# Reading an antibody interface on a Pyricularia CFEM protein

A tyrosine on a target loop is the landmark of this site, with side chains from both antibody chains gathered around it. Beside it lie a lysine and a short, acidic stretch of helix. The target is an extracellular membrane protein from Pyricularia that contains a CFEM domain, and the binder is an antibody Fv.

Target sequence: MKTTFFALVGAVFATVALAGKTTSICMSVYNKQLTDSTICTKAGAEYLGNGICCIDSSKAIQKATYESNCDEQSGTVKDTGNACS

Starting design: VH: EVKLQESGAELVKPGASVKLSCKASGYTFTDYLMDWVKQRPGQGLEWIGNIDPEDGYINYNEKFKNKATLTVDTSSSTAYMQLSSLTSDDSAVYYCARLVFLNEDGTRSTIDFWGQGTSVTVSS VL: DIVMTQSQKFMSTSVGDRVSITCKASQNIYKHLSWYQQKPGKSPKPLIYWASSRHTGVPDRFTGSRSGTDFTLTISNVQSEDLADYFCEQDYRLPLTFGAGTKLELK

Backbone model:
């Protein structure tokens, strides 16, 4: 029951936009995706369900807060790179 | 009733390998991670690593990644740990222990059940 | 690695007493701390998770608390069956790490 988004790294870098919103997830120390929506919503970001958070790259505070919320739950943020609105 | 039945005591020579087993019953084996913990006499507990029986993913303590190999057999609900190149420092009691997620969002976990332990003695 | 320090290796007590066993984390671990009880020749038994929540079947005389990186297991009205080793454990970051233990003994 693990979600792993490892395969997206190479293609996403080749197509990085100048600005926009991309998806991120919070991964536990045990390589399991955390699905607590408040990790996302308390950062002021749009929660897309299933543990997926839409992070606005133009809002540095939003991203930093999301990372802090994930860290408090013993997690690490992974940028999955899919465009979102 | 949850049960973790570990294999029997081992007396082995330095340089050998041993494979310990932990048979689980009373719960769905693939729903929980299985942890392995070392306890030497007069010393604390050391976490070796854990394995997710659902997909075989392993988290090792870096200290043990060249000593221990974790595997599972889901058809028999059994976790295994192989210890290689045994030395006297490997003489210990080894526990398997079930790690539970206490909420659906995965943010809280703990060990909620321990096996009875397997004593390994390495003597020359 | 996060170091979990239990500064007292032994504590002496009498039946009916109130004792507090301490555990200090080397960094912030929030509430990612568990307590275990181990009697001689036996495997560990879970007592407390998430710093202060009791496992099912654990008597309410066992309480866990947190102040920053300082964690405390308090046993009120100590019973003879409470004489054991007590270990804290953090699961905030890998590797999981344990305190060295505190042995509760009769005076």
């Amino acid at each position: 029951m693990k979600t792993t988004f490892f395969a997206l790294v190479g293609a996403v870098f080749a197509t990085v936009a100048l600005a926009g919103k991309t998806t991120s997830i919070c991964m536990s120390v045990y390589n399991k995706q955390l699905t607590d929506s408040t990790i996302c919503t308390k950062a002021g970001a749009e929660y897309l369900g299933n543990g997926i958070c839409c992070i606005d790259s133009s809002k540095a505070i939003q991203k930093a807060t999301y990372e802090s919320n994930c860290d408090e739950q013993s997690g690490t943020v992974k940028d999955t790179g899919n465009a979102c609105s | 009733e949850v049960k973790l039945q570990e294999s029997g005591a081992e007396l082995v020579k330095p340089g050998a390998s041993v494979k310990l087993s932990c048979k689980a019953s009373g719960y769905t084996f693939t729903d929980y991670l299985m942890d392995w913990v070392k306890q030497r006499p007069g010393q604390g507990l050391e976490w070796i690593g854990n394995i997710d029986p659902e997909d075989g993913y392993i988290n090792y303590n870096e200290k043990f990644k060249n000593k221990a190999t974790l595997t599972v057999d889901t058809s028999s609900s059994t976790a295994y740990m192989q210890l290689s190149s045994l030395t006297s420092d490997d003489s210990a009691v080894y526990y398997c222990a079930r790690l539970v997620f206490l909420n659906e969002d995965g943010t809280r976990s703990t060990i909620d059940f321990w096996g009875q332990g397997t004593s390994v003695t390495v003597s020359s | 690695d996060i170091v979990m320090t239990q500064s007292q290796k032994f504590m002496s007590t009498s039946v009916g007493d109130r004792v507090s066993i301490t555990c200090k984390a080397s960094q912030n671990i929030y509430k990612h701390l568990s307590w275990y009880q181990q009697k001689p020749g036996k495997s560990p038994k879970p007592l407390i998770y998430w710093a202060s929540s009791r496992h099912t079947g654990v008597p309410d005389r066992f309480t866990g608390s947190r102040s920053g990186t300082d964690f405390t297991l308090t046993i009120s009205n100590v019973q003879s069956e409470d004489l054991a080793d007590y270990f804290c454990e953090q699961d905030y970051r890998l590797p999981l790490t344990f305190g060295a233990g505190t042995k509760l003994e009769l005076k």

All structures and binding effects here are computed, and only experiments could confirm them. Numbering runs sequentially along each chain. Each variant is made from, and compared with, the best design so far, called the template.

At the start, heavy-chain loops meet the target from Y30 to D36, while light-chain loops cover the target's D71 to S74. Both chains carry on to the landmark, target Y30, which should not be confused with light-chain Y30.

## The target's Y30 loop and its surroundings

Q: What does a larger ring, heavy-chain F101W, do?

A: The predicted effect is neutral, so the template stays. Tryptophan rests against target Y30 and K32 just as phenylalanine does, while heavy-chain N50 loses touch with target Y30. The extra ring area finds no new partner.

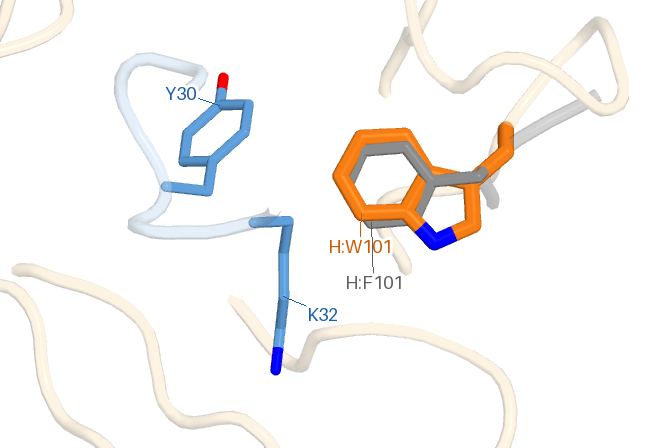
Heavy-chain F101W beside target Y30 and K32, with the old side chain in gray, the new one in orange and target residues in blue. Only one of the repeated predictions is pictured each time, with dashes for its possible hydrogen bonds; a bond that most other predictions lack is treated as absent in the text.

Q: How does light-chain R93F fare?

A: It is predicted to destabilize the complex. Arginine forms a salt bridge with target D71 and a hydrogen bond to the backbone of target S74. Phenylalanine can make neither and only grazes target V29, which probably explains the loss.

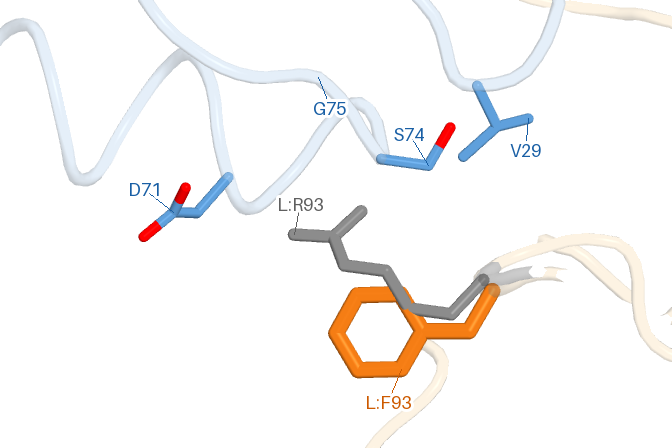
Light-chain R93F with target V29, D71, S74 and G75.

Q: What happens with heavy-chain D52Y?

A: The predicted effect is negative. Aspartate pairs with the positive charge of target K32, whereas tyrosine finds no lasting contact. Heavy-chain N50 also leaves target Y30. The salt bridge seems worth keeping.

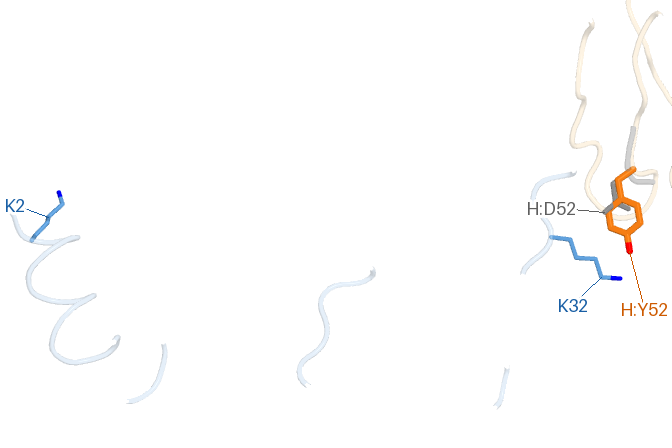
Heavy-chain D52Y with target K2 and K32.

Q: And heavy-chain E104A, in CDR-H3?

A: Predicted stability is about the same, and the change is not kept. Glutamate and alanine both merely brush target T35, so shortening the side chain gives up little.

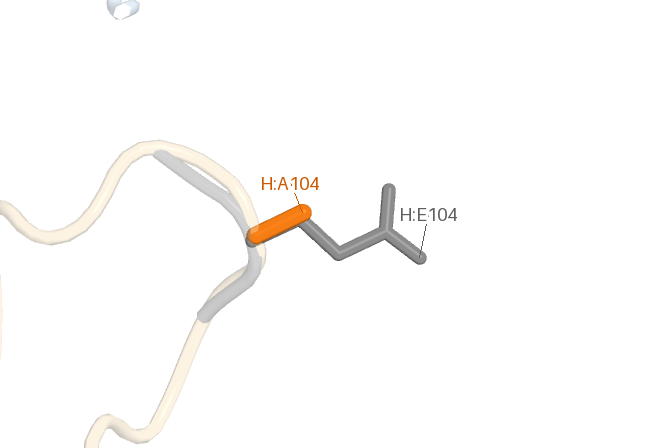
Heavy-chain E104A, with no target residue close enough to be drawn.

## The light chain at the target's helix

Q: What comes of light-chain Y92H?

A: This change is predicted to stabilize the complex, and the variant becomes the template. Tyrosine hydrogen-bonds to the side chain and backbone of target D71. Histidine still lies against target D71 and S74, but bonds to S74 instead, through both its side chain and its backbone.

Nearby, light-chain Y30 now packs against target D71 and hydrogen-bonds to it, and light-chain H32 bonds to target S74. The smaller ring may let this whole polar network fit better.

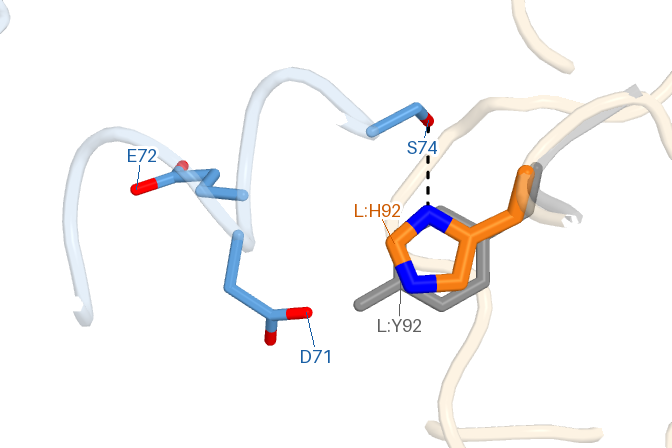
Light-chain Y92H with target D71, E72 and S74.

Q: What does light-chain Y30K do opposite the helix's acids?

A: The predicted effect is strongly negative. Tyrosine lies against target D71 and E72 and hydrogen-bonds to D71. Lysine forms salt bridges with both, but light-chain R93 loses a hydrogen bond to target T76. A flexible charged chain is apparently a poor substitute for the ring and its hydroxyl, even with opposite charges at hand.

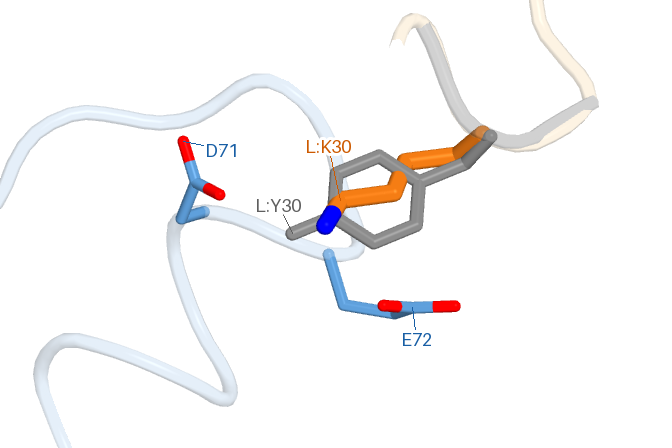
Light-chain Y30K with target D71 and E72, the old binder laid onto the new pose.

## CDR-H3 beside the target's L34 to D36

Q: What follows from heavy-chain T107G?

A: The predicted effect is positive, and the change joins light-chain Y92H in the template. Threonine presses against target L34 and Q73, while glycine hardly reaches them. Less contact does not itself explain a gain. Glycine may relieve crowding or allow a more comfortable bend in the loop.

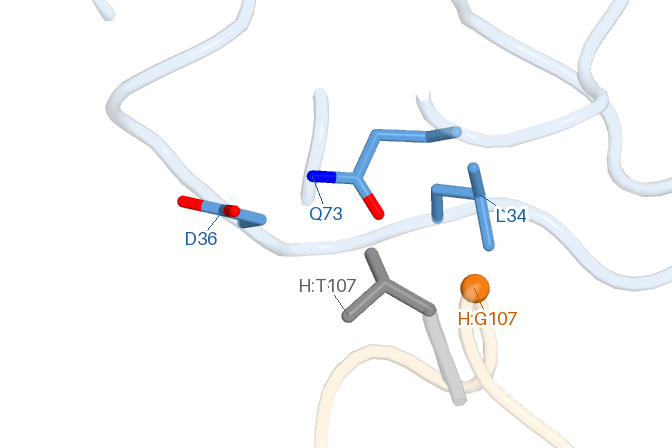
Heavy-chain T107G with target L34, D36 and Q73.

Q: How about heavy-chain D105Y?

A: Predicted stability hardly moves, and the template stands. Aspartate sits against target T35 and D36, close to the like charge of D36. Tyrosine keeps the packing, removes that charge and adds backbone hydrogen bonds to both residues. The repulsion may simply cost little here.

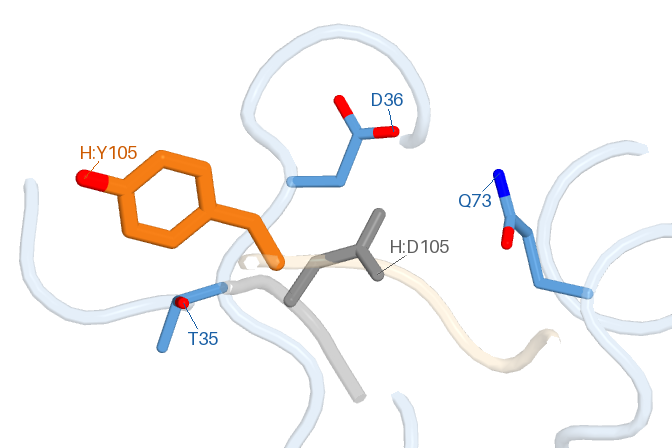
Heavy-chain D105Y with target T35, D36 and Q73.

## CDR-L1, CDR-L3 and CDR-H2 on either side of the site

Q: What does light-chain Y30K do now that the template carries heavy-chain T107G?

A: It is again predicted to destabilize the complex. Lysine replaces tyrosine's hydrogen bond to target D71 with a salt bridge, but packs only against target E72. Light-chain H92 loses its backbone bond to target S74, and light-chain R93 its bond to target T76, suggesting that the tyrosine supports its neighbors.

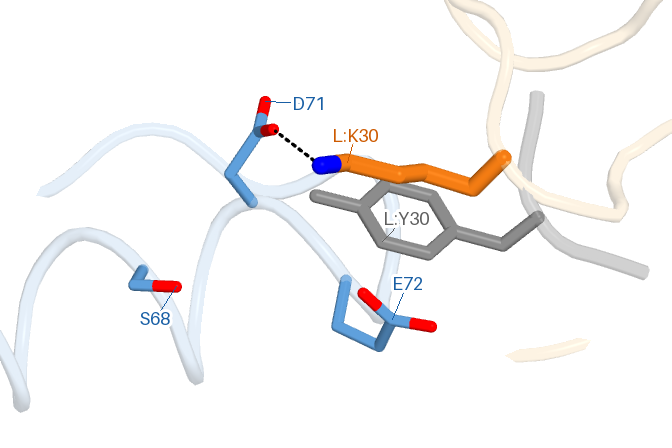
Light-chain Y30K with target S68, D71 and E72.

Q: Does heavy-chain Y57R make a difference?

A: The prediction shows essentially none, so tyrosine stays. Arginine leans on target N31 as tyrosine does. Elsewhere, heavy-chain D105 gains a hydrogen bond to target T35 and heavy-chain S109 loses one to target Y30. The contact with target N31 seems not to need a ring.

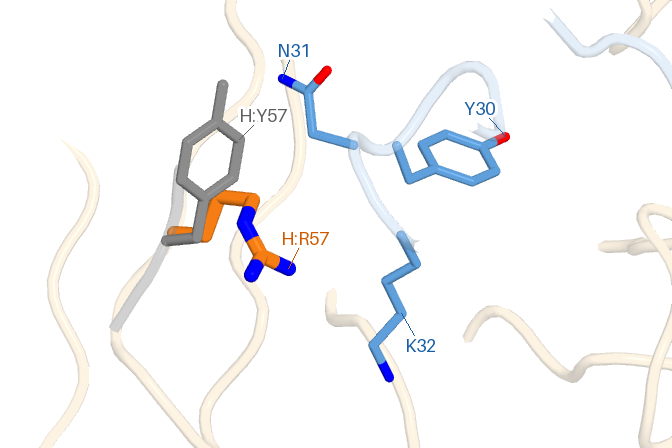
Heavy-chain Y57R with target Y30, N31 and K32.

Q: What about light-chain R93Y, a ring with a hydroxyl?

A: The predicted effect is negative. In this template, arginine forms a salt bridge with target D71 and hydrogen-bonds to target T76 and the backbone of G75. Tyrosine offers only a hydrogen bond to target D71. As with phenylalanine, the likely cost is the loss of arginine's charge and its ability to bond in several directions.

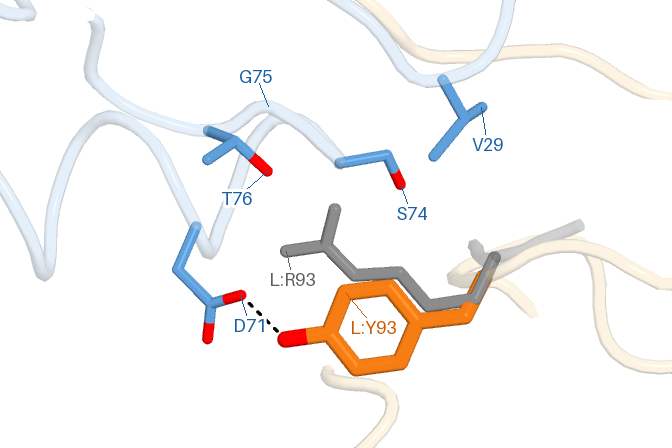
Light-chain R93Y with target V29, D71, S74, G75 and T76.

Q: How does light-chain Y30D turn out?

A: The complex is predicted to be less stable. Aspartate gives up tyrosine's packing and hydrogen bond at target D71 and scarcely reaches target E72. Light-chain H92 and R93 also lose bonds to target S74 and T76, respectively. A short acid is probably ill suited to facing other acids.

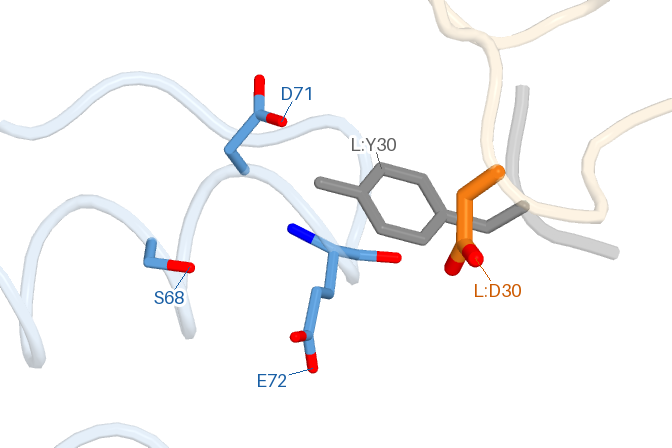
Light-chain Y30D with target S68, D71 and E72.

Q: And an uncharged replacement, light-chain Y30M?

A: This too is predicted to destabilize the complex. Methionine keeps the contact with target E72 but loses target D71, and the bond from light-chain R93 to target T76 disappears. Unsuitable charge therefore cannot be the whole explanation at this position.

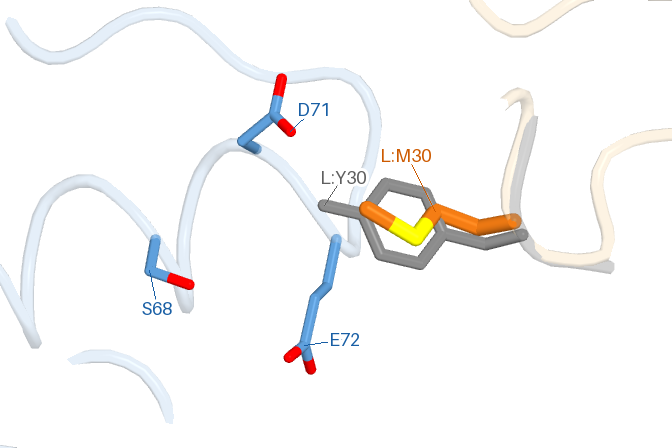
Light-chain Y30M with target S68, D71 and E72.

Q: What is the effect of heavy-chain D55Y?

A: It is predicted to be neutral, and the change is set aside. In the template, this aspartate forms a salt bridge with target K32, while tyrosine holds no persistent contact. The similar loss at heavy-chain D52 is predicted to hurt, so the acids around this lysine seem to matter unequally.

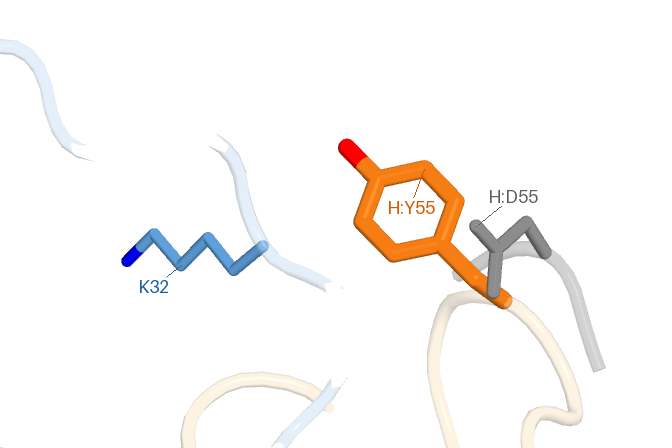
Heavy-chain D55Y with target K32.

## The CDR-H3 loop and CDR-L1

Q: What does a longer acid, heavy-chain D105E, bring?

A: Predicted stability stays level, and so the template is unchanged. Glutamate keeps the packing against target T35 and D36, adds backbone hydrogen bonds to both, and avoids aspartate's close approach to the charge of D36. Together with D105Y, this suggests a tolerant position.

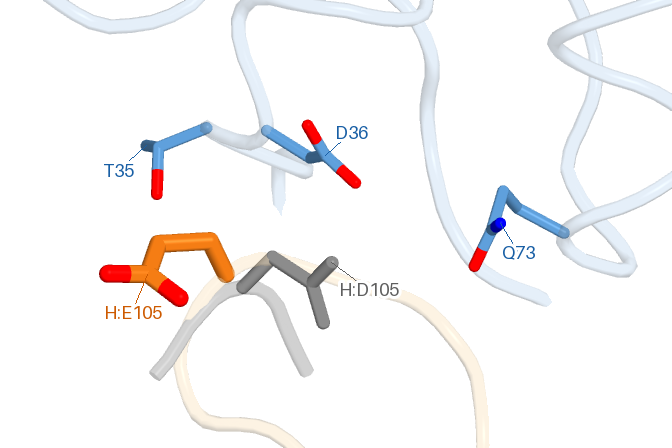
Heavy-chain D105E with target T35, D36 and Q73.

Q: What happens with heavy-chain R108Y?

A: The variant is predicted to stabilize the complex and becomes the new template. Arginine only skims target Q73, and tyrosine has no stable target contact at all.

The differences lie elsewhere. Heavy-chain F101 now also reaches target S28 and L34, and heavy-chain N103 hydrogen-bonds to the backbone of target Q33. Heavy-chain D105 stops packing on target D36, as does light-chain L94 on target Y30. The benefit is plausibly indirect, through the way CDR-H3 sits.

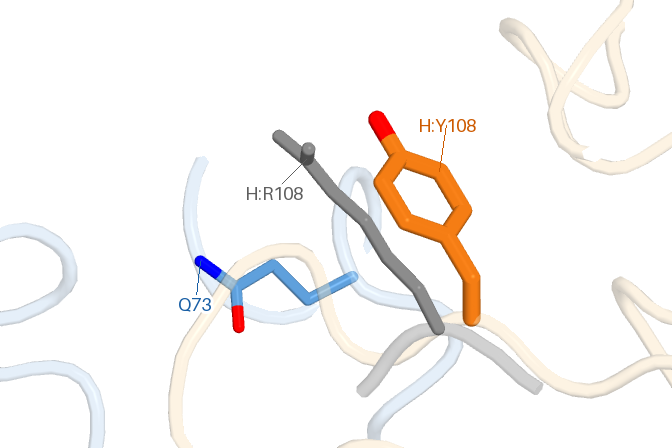
Heavy-chain R108Y with target Q73.

Q: How does heavy-chain E104Y compare?

A: The predicted effect is negligible, and glutamate stays. Either side chain makes only glancing contact with target T35 and D36, although heavy-chain N103 loses a backbone hydrogen bond to T35. As with alanine, the side chain seems too peripheral to matter much.

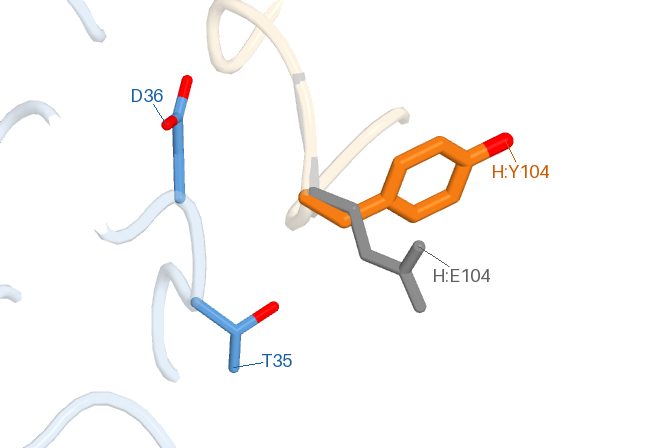
Heavy-chain E104Y with target T35 and D36.

Q: What does light-chain Y30L do?

A: It is predicted to destabilize the complex severely. Leucine touches target E72 but loses tyrosine's packing and hydrogen bond at target D71. Light-chain R93 stops packing against target S74, and heavy-chain N103 trades its backbone bonds to target T35 for a side-chain bond. Nonpolar bulk alone does not appear to replace the tyrosine.

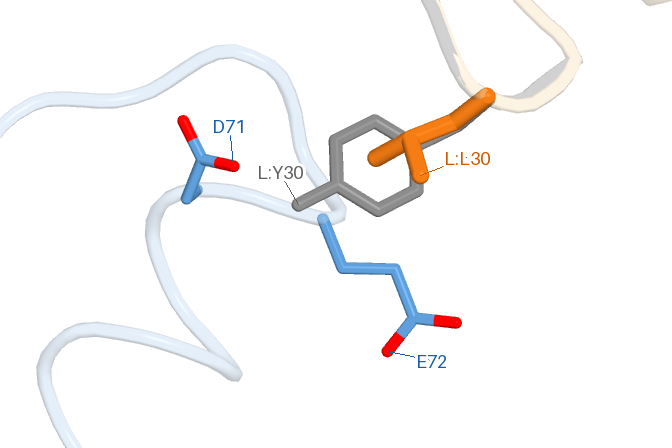
Light-chain Y30L with target D71 and E72, the old binder laid onto the new pose.

## The interface as a whole

The best design carries light-chain Y92H with heavy-chain T107G and R108Y. It is predicted to form a far more stable complex than the starting design, and its interface is modelled with confidence.

Final design: VH: EVKLQESGAELVKPGASVKLSCKASGYTFTDYLMDWVKQRPGQGLEWIGNIDPEDGYINYNEKFKNKATLTVDTSSSTAYMQLSSLTSDDSAVYYCARLVFLNEDGGYSTIDFWGQGTSVTVSS VL: DIVMTQSQKFMSTSVGDRVSITCKASQNIYKHLSWYQQKPGKSPKPLIYWASSRHTGVPDRFTGSRSGTDFTLTISNVQSEDLADYFCEQDHRLPLTFGAGTKLELK

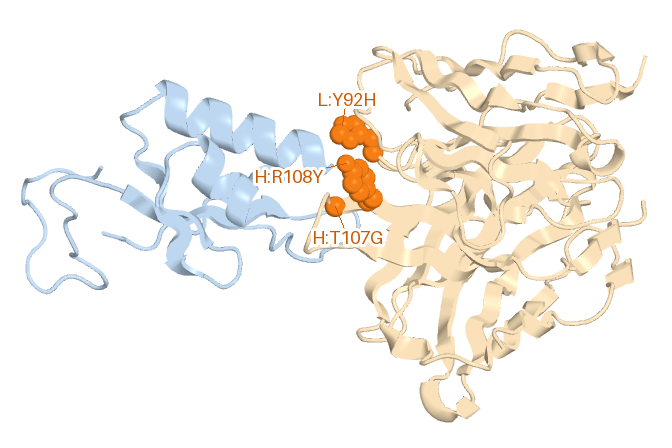
The whole final complex, with the target in pale blue, the binder in pale orange and the side chains that differ from the start as orange spheres.

At the target's D71 to T76, the predictions favor a polar network: tyrosine at light-chain 30, histidine at light-chain 92 and arginine at light-chain 93. They disfavor charged or aliphatic replacements for that tyrosine, and phenylalanine or tyrosine in place of the arginine.

Target Y30 is modelled against heavy-chain L33, N50, Y57, L99, F101 and S109, where a larger ring at 101 brings no predicted gain. For target K32, the predictions favor keeping aspartate at heavy-chain 52 over a tyrosine. Heavy-chain 55, 57, 104 and 105 tolerate the changes tried.

Within CDR-H3, the predictions favor glycine at heavy-chain 107 and tyrosine at 108, probably for their influence on the loop's shape. Across the site, they argue against giving up a well-placed hydrogen-bonding side chain merely to add bulk or an opposite charge.